Substitutions in a minibinder directed at oxygen-independent coproporphyrinogen III oxidase

The target is oxygen-independent coproporphyrinogen III oxidase from Enterobacteriaceae, and the sequence used may represent a single domain. The site comprises one face of a helix with its neighbouring strands and loops.

Target sequence: MCSIIYARKVFNRLSMGVQDFNKEVQRLVNREQDEELIFMLLNHARNIGFTSTNIDLIYGLPKQTPESFAFTLQRVTELNPDRLSVFNYAHLPTLFAAQRKIKNTDLPSAQQKLDILQETIVSLTQAGYQFIGMDHFARPDDELAVAPARRRATP

Starting minibinder, 66 residues: SYESILELFEEAFEEIKNIEDKEEKRKHFTRLKKLIQLLADNPKDPEFRKKLIKMREDVIEELKKQ

Modelled complex:
């Protein structure tokens, strides 16, 4: 009797690449987005049965500060996604032509990035997300957060 | 990728070493140690964790010099 919980490998998870809600940051990385549209897409996905929603953010973007990113975190928390992914910005202008317009002097220093990362962990943890490693946060009842360390368990 | 995080931590480590004010330097190394530990407690990759532990040891050695 195989329950084949395996039939539940359905692609019913939504991930949305927000990166940052700060308008100057969005303009500098050419990723201007309508926050209301993101809210509507998130709600629609929930209504049609997506079991998990994720928002991608990037810290270390040009002109980003701990203060401006704290505002973005507040807005994202209000959207209440099931998961958050908060990636470190990779500035690779030799590989990505769109990044060549970004001045190195506009990028946060390593210590400013640490400030942003620390604020991110504190803010999302206080909002009820669990930090589940490297760059992922999830609600306590999300599949990612409750995944056991069973990969290490041996009989 | 975890290489990007390691590069960030390595760059921050060198920046903190060059801080002249000892109290400020100690404050920043303490924060870096905490961040490294948080990531090491939640590893997805054993090689990443191993490198994080080594970096934490380096930070601890710098804190002892203060």
């Amino acid at each position: 009797m195989c329950s084949i919980i395996y039939a539940r490998k359905v692609f019913n998870r939504l991930s949305m690449g927000v990166q940052d809600f700060n308008k100057e940051v969005q303009r500098l990385v050419n990723r201007e987005q309508d926050e209301e549209l993101i809210f509507m897409l998130l709600n629609h996905a929930r209504n049609i049965g997506f079991t998990s929603t994720n928002i991608d953010l990037i810290y270390g973007l040009p002109k980003q500060t701990p203060e401006s990113f704290a505002f973005t975190l507040q807005r994202v928390t209000e959207l209440n996604p099931d998961r958050l992914s908060v990636f470190n910005y990779a500035h690779l202008p030799t590989l990505f032509a769109a990044q060549r317009k970004i001045k190195n002097t506009d990028l946060p220093s390593a210590q400013q990035k640490l400030d942003i990362l620390q604020e991110t962990i504190v803010s999302l943890t206080q909002a009820g997300y669990q930090f589940i490693g490297m760059d992922h946060f999830a609600r306590p009842d999300d599949e990612l957060a409750v995944a056991p360390a069973r990969r290490r368990a041996t009989p | 990728s975890y290489e990007s995080i390691l590069e960030l931590f390595e760059e921050a480590f060198e920046e903190i070493k060059n801080i002249e004010d000892k109290e400020e330097k100690r404050k920043h190394f303490t924060r870096l140690k905490k961040l490294i530990q948080l990531l090491a407690d939640n590893p997805k990759d054993p090689e990443f964790r191993k490198k994080l532990i080594k970096m934490r040891e380096d930070v601890i050695e710098e804190l002892k010099k203060q």

All structures and outcomes are computed, reflecting predicted interface quality with no experimental support.

In the starting model, the binder's first helix lies against target Ala110, Gln111, Lys113, Leu114 and Leu117, and also reaches Tyr59, Asn88 and Met134. Its second helix runs from target Gln111 past Asp115, Gln118 and Ile121 to Phe131. Each design is made from the running best and compared with it, beginning with this starting sequence.

1. Together, I5M, E11F and R31G have a roughly neutral influence on predicted binding. The binder, however, adopts a different pose. Its residue 5 moves from target Met134 to Leu14 and Phe50, and its residue 11 from target Ala110 to Met40 and His44. Binder Gly31 gives up the arginine's salt bridge to target Asp115 and only grazes Leu37. The new, largely nonpolar contacts may offset those lost. The starting design remains the running best.

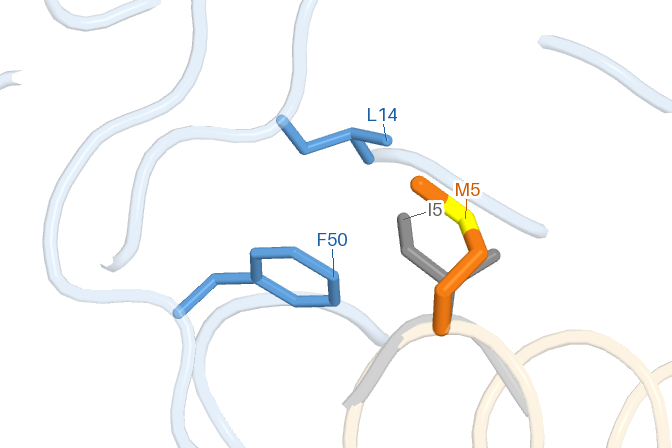
I5M with target Leu14 and Phe50, the old binder laid onto the new pose (old side chain gray, new side chain orange, target residues blue). Only one of the repeated predictions is pictured each time, with dashes for its possible hydrogen bonds; the text goes by what most predictions agree on, which may be fewer bonds.

2. In this binder, H28E does not appreciably alter predicted binding. Binder His28, in the second helix, hydrogen-bonds to target Gln111, whereas Glu28 scarcely reaches it. Nearby contacts shift, and binder Glu15 gains a hydrogen bond to the backbone of target Ala110. The histidine's bond thus appears replaceable. The substitution is not kept.

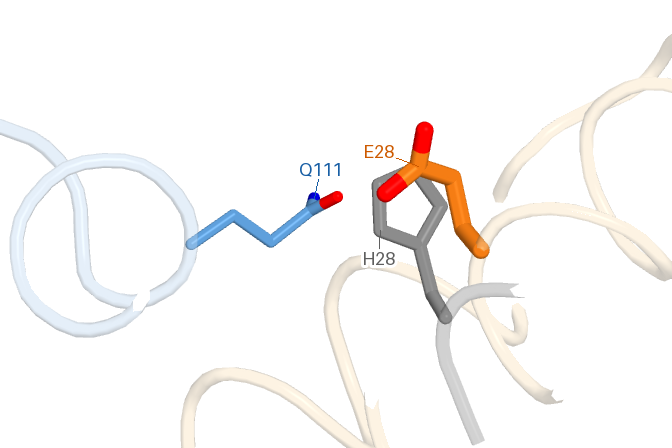
H28E beside target Gln111.

3. For H28L, the computation gives much weaker binding to the target. No reliable pose emerges, and the design is dropped. Losing the hydrogen bond to target Gln111 is an insufficient explanation, since glutamate also loses it. Binder position 28 may instead need a polar side chain.

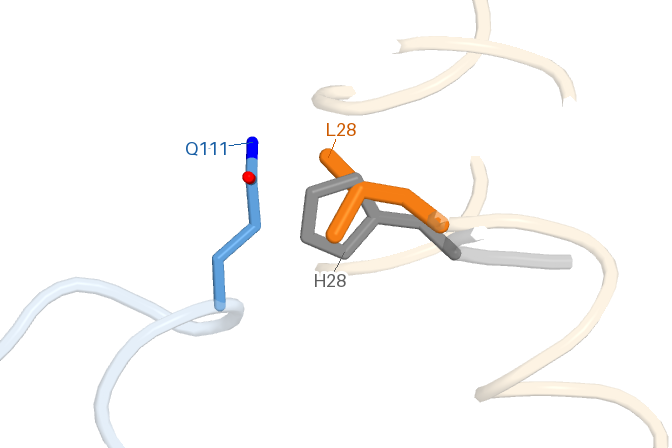
H28L beside target Gln111.

4. The variant carrying F9D, A12G and E15K has far lower predicted affinity than the running best and cannot be placed with confidence. Beforehand, binder Phe9 rests on target Leu114 and Leu117, binder Ala12 on Leu114, and binder Glu15 hydrogen-bonds to the target's Gln111 backbone. A buried carboxylate, a helix-weakening glycine or a reversed charge could each be responsible. None is kept.

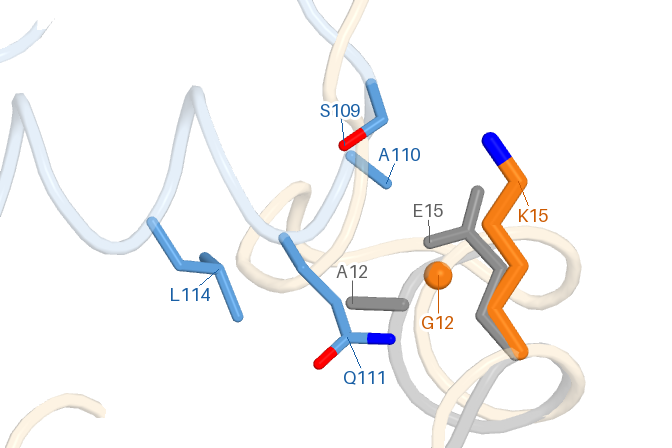
E15K and A12G, laid onto the earlier design's pose, with target Ser109, Ala110, Gln111 and Leu114.

5. L8Y weakens predicted affinity for the target. Binder Leu8, in the first helix, nestles among target Tyr59, Ala110, Lys113 and Leu114. The tyrosine variant has no dependable pose, but a larger, hydroxyl-bearing ring plausibly fits this enclosed space poorly. Leucine stays.

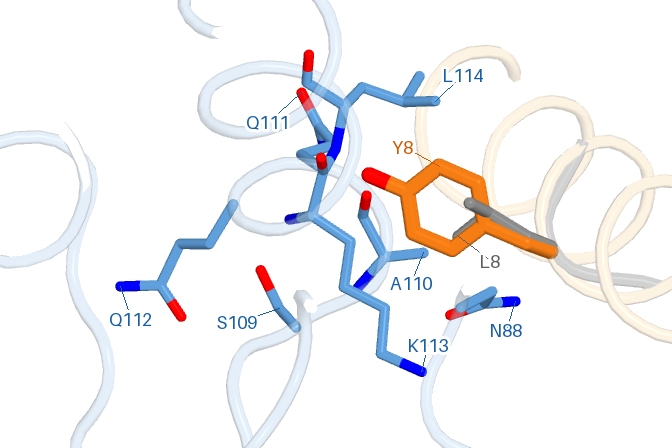
L8Y, laid onto the earlier design's pose, with target Asn88 and Ser109 through Leu114.

6. Combining E11D, R31F and N42F is predicted to strongly disfavor binding, and the placement becomes uncertain. In the running best, binder Glu11 contacts target Ala110, binder Arg31 pairs with target Asp115, and binder Asn42 skims target Phe131 to Gly133. Phenylalanine cannot form the salt bridge, but design 1 also lacks it, so the cause is unresolved. The set is discarded.

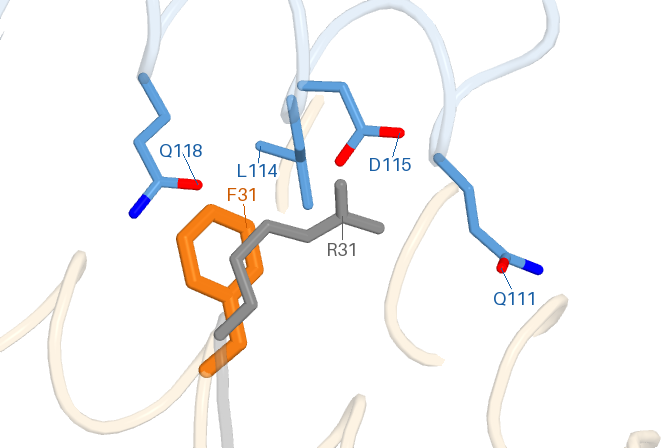
R31F with target Gln111, Leu114, Asp115 and Gln118.

7. In this binder, N42K boosts predicted binding. At the end of the binder's second helix, Asn42 only brushes the target strand, whereas Lys42 lies against its Phe131 and Gly133. Lysine's longer aliphatic stem probably supplies the missing reach. Although binder Phe48 loses contact with target Met134, this design becomes the running best.

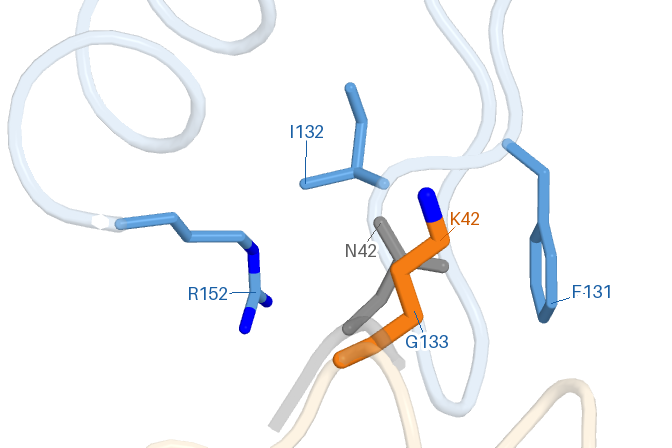
N42K with target Phe131, Ile132, Gly133 and Arg152.

8. For P43D, computed binding is essentially unaltered. In the loop after the binder's second helix, Pro43 grazes target Arg152, and Asp43 is similarly marginal against target Gly133 and Met134. Binder Lys42 stops packing against target Gly133 at no evident cost. The substitution is not carried forward.

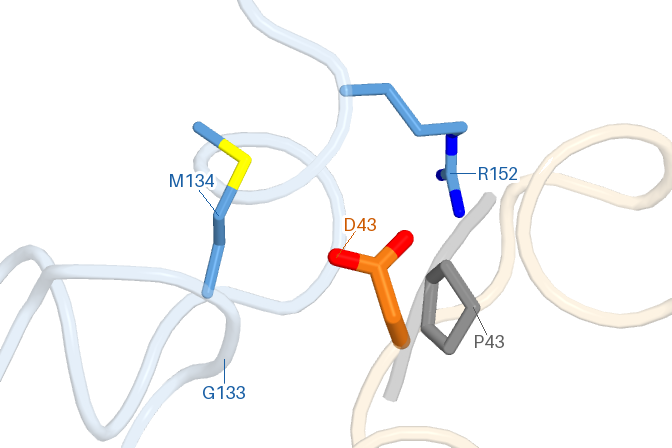
P43D with target Gly133, Met134 and Arg152.

9. Variant S4Q has lower predicted affinity than the running best. Binder Ser4, early in the first helix, forms hydrogen bonds with target Asn88, including a backbone bond. Gln4 makes only glancing contact with target Asn88 and Ala90, suggesting that it is too long for this close approach. Added packing of binder Ile5 against target Met134 does not compensate, and serine stays.

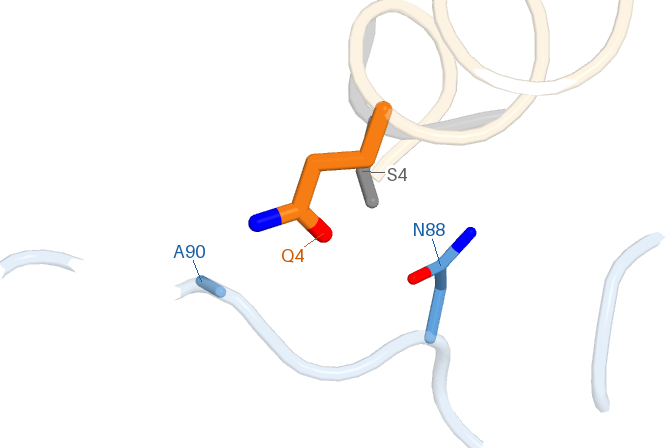
S4Q with target Asn88 and Ala90.

10. S4E greatly weakens predicted affinity for the target, leaving no trustworthy pose. Glutamate is about as long as glutamine and also charged, which may compound a poor fit beside target Asn88. Both results point to a small, neutral hydrogen-bonding residue at binder position 4. Serine is again retained.

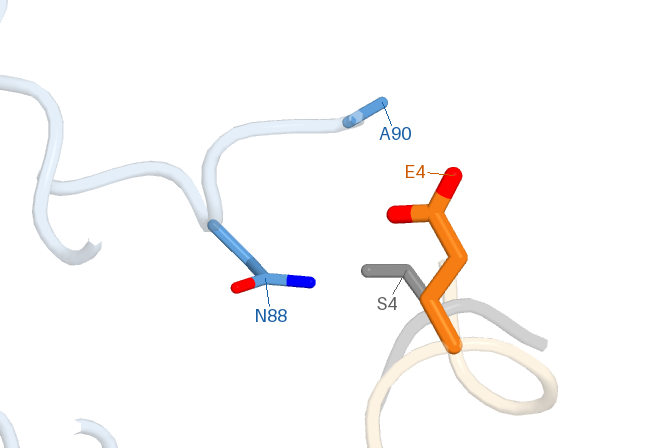
S4E with target Asn88 and Ala90.

11. R31H, L32Y and L39M, within the binder's second helix, together disfavor predicted binding. Binder His31 keeps contact with target Gln118 but loses the arginine's salt bridge to Asp115, hydrogen bond to Gln111 and packing against Leu114. Binder Tyr32 meets target Leu114 as leucine does, and binder Met39 touches target Met134 as well as Phe131. The backbone bond between binder Ser4 and target Asn88 also disappears. These losses may outweigh the gains, though no substitution is isolated. None is kept.

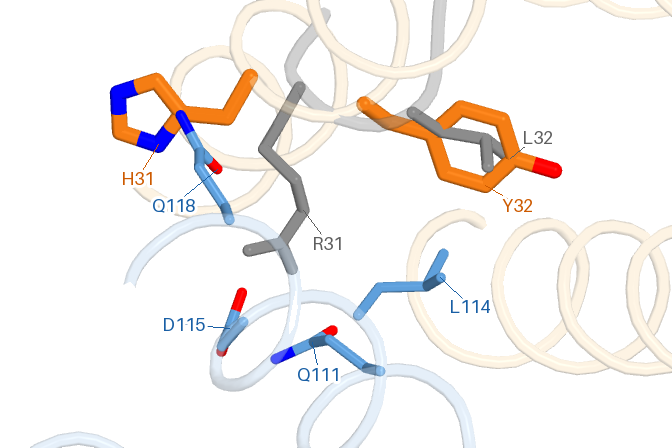
R31H and L32Y with target Gln111, Leu114, Asp115 and Gln118.

12. In this binder, I5Q, H28E and P43A together greatly boost predicted binding. Binder Ile5 only skirts target Tyr59 and Asn88 in the running best, whereas Gln5 hydrogen-bonds to Tyr59. Binder Glu28 forgoes the bond to target Gln111, and binder Ala43 makes no lasting contact. H28E alone is neutral in design 2, so the new bond is a plausible contributor, but the gain can be assigned only to the set. All three substitutions join N42K in the running best.

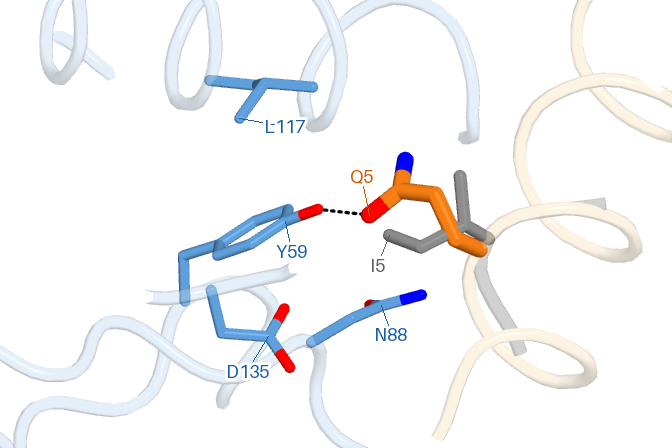
I5Q with target Tyr59, Asn88, Leu117 and Asp135.

13. For L35F, computed binding is much weaker. Binder Leu35, in the second helix, contacts target Leu114 and Gln118, and Phe35 additionally reaches Leu117 and Ile121. However, binder Gln5 loses its bond to target Tyr59, and binder Arg31 its packing against target Leu114 and Asp115. The ring may act as a wedge, gaining local contact while disturbing the wider fit. Leucine stays.

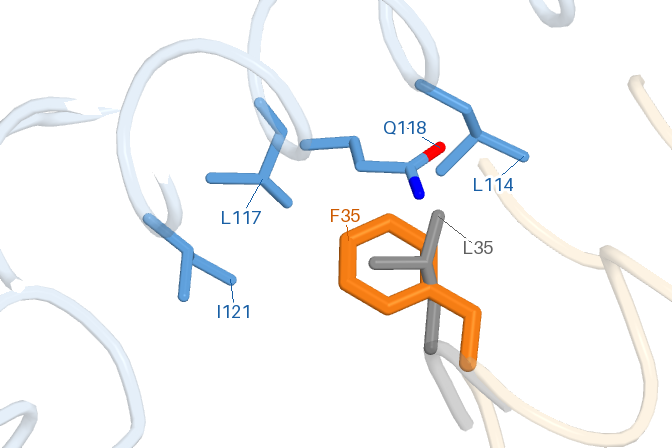
L35F with target Leu114, Leu117, Gln118 and Ile121.

14. Variant Y2Q has a predicted affinity similar to that of the running best. Near the binder's N terminus, Tyr2 and Gln2 both lean on target Met134, so this contact does not seem to require an aromatic ring. The substitution is not adopted.

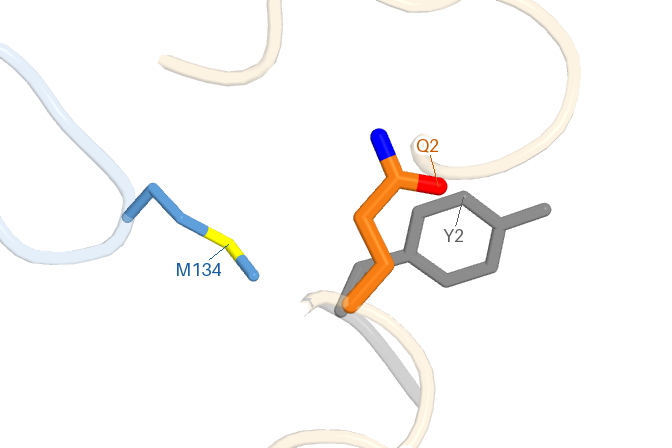
Y2Q beside target Met134.

15. I16Q leaves predicted affinity about as it is. Late in the binder's first helix, Ile16 sits against target Gln111, and Gln16 hydrogen-bonds to it instead. Meanwhile, binder Ser4 loses a hydrogen bond to target Asn88, and binder Glu15 loses packing against target Gln111. The changes may cancel, and isoleucine stays.

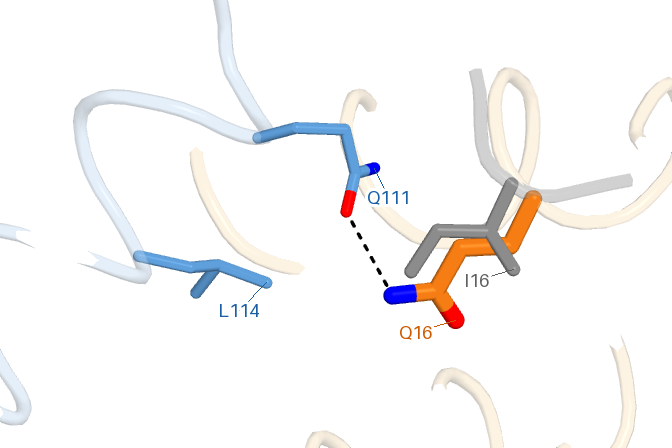
I16Q with target Gln111 and Leu114.

16. Together, A12E, I19V and L39R strongly disfavor predicted binding, and the model finds no convincing pose. Beforehand, binder Ala12 fits against target Ala110 and Leu114, binder Leu39 meets target Phe131, and the binder's loop residue Ile19 hardly reaches target Gln111. Placing charges against nonpolar surfaces is a likely cause, although the effects are not separated. The design is dropped.

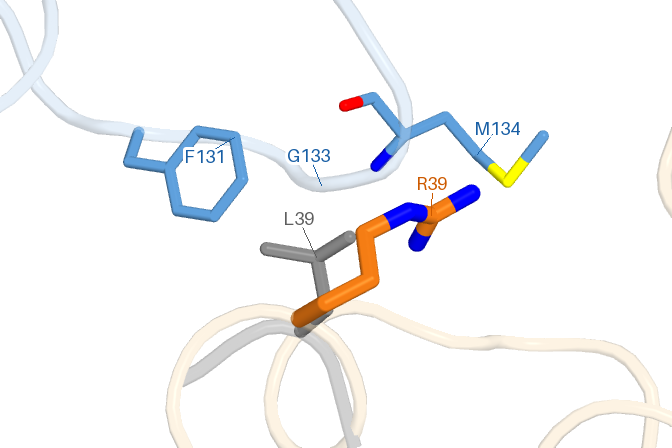
L39R, laid onto the earlier design's pose, with target Phe131, Gly133 and Met134.

17. In this binder, L39F boosts predicted binding. Binder Leu39 packs only against target Phe131, whereas Phe39 spans Leu117, Phe131 and Met134. This hydrophobic patch appears to have room for a ring, unlike the surface facing binder position 35. Binder Leu32 and Leu35 lose contact with target Leu114 and Gln118, respectively, yet the design becomes the running best.

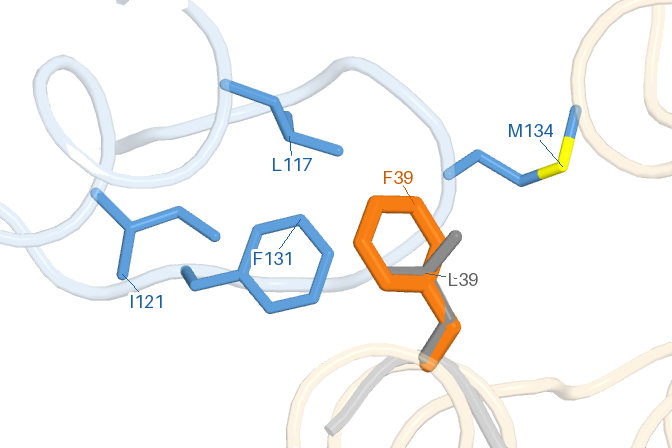
L39F with target Leu117, Ile121, Phe131 and Met134.

18. For Q5M, R31K and K42H together, computed binding is nearly unaltered. Binder Met5 loses the bond to target Tyr59, and binder Lys31 retains only the salt bridge to target Asp115. Binder Ser4 also loses a bond to target Asn88. Binder His42 keeps the lysine's contacts, adds target Ile132 and hydrogen-bonds to the Phe131 backbone, which may balance the losses. The running best is unchanged.

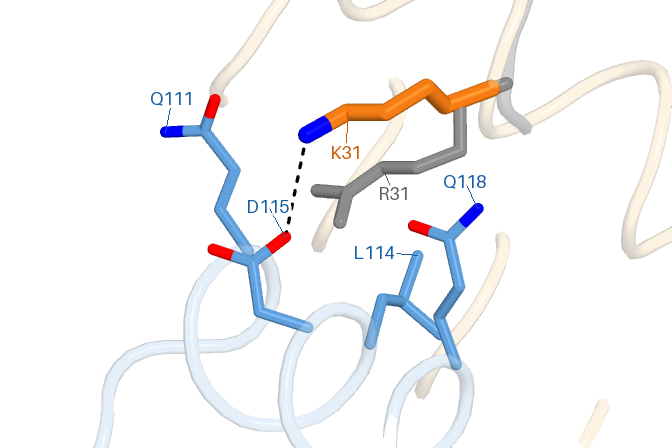
R31K with target Gln111, Leu114, Asp115 and Gln118.

The best design overall is design 17, carrying I5Q, H28E, L39F, N42K and P43A. Its interface is modelled with confidence, and its predicted binding is far better than that of the starting design.

Final sequence: SYESQLELFEEAFEEIKNIEDKEEKRKEFTRLKKLIQLFADKAKDPEFRKKLIKMREDVIEELKKQ

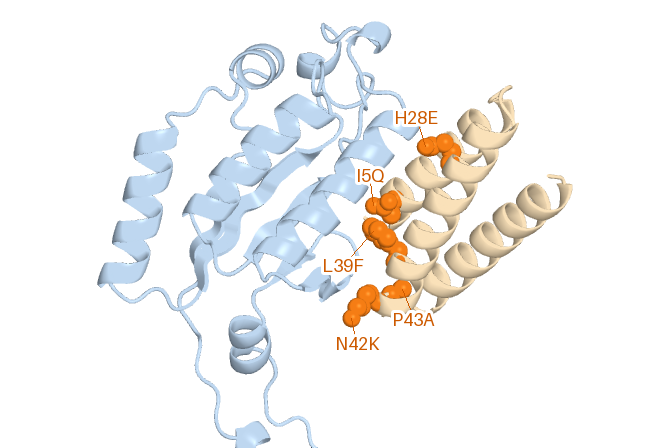
The whole final complex, with the target pale blue, the binder pale orange and side chains that differ from the start as orange spheres.

Against this target, the predictions favor a closely fitted nonpolar core. Binder Leu8, Phe9, Ala12 and Leu35 surround target Leu114, while an aromatic ring at binder position 39 covers target Leu117, Phe131 and Met134. Binder position 42 benefits from a side chain that reaches the target strand at Phe131 and Gly133, such as lysine or possibly histidine.

Around this core, the predictions favor a small serine at binder position 4 for target Asn88, and a polar residue at position 28. Binder Gln5 facing target Tyr59, Glu15 facing the target backbone at Ala110 and Gln111, and a positive residue 31 facing target Asp115 complete the interface, although none is tested alone. Binder positions 2, 16 and 43 tolerate the polar replacements tried.

The predictions disfavor glutamine or glutamate at binder position 4, tyrosine at 8, leucine at 28 and phenylalanine at 35. Charges at positions 9, 12 and 39 also look best avoided, though that evidence comes only from combined substitutions.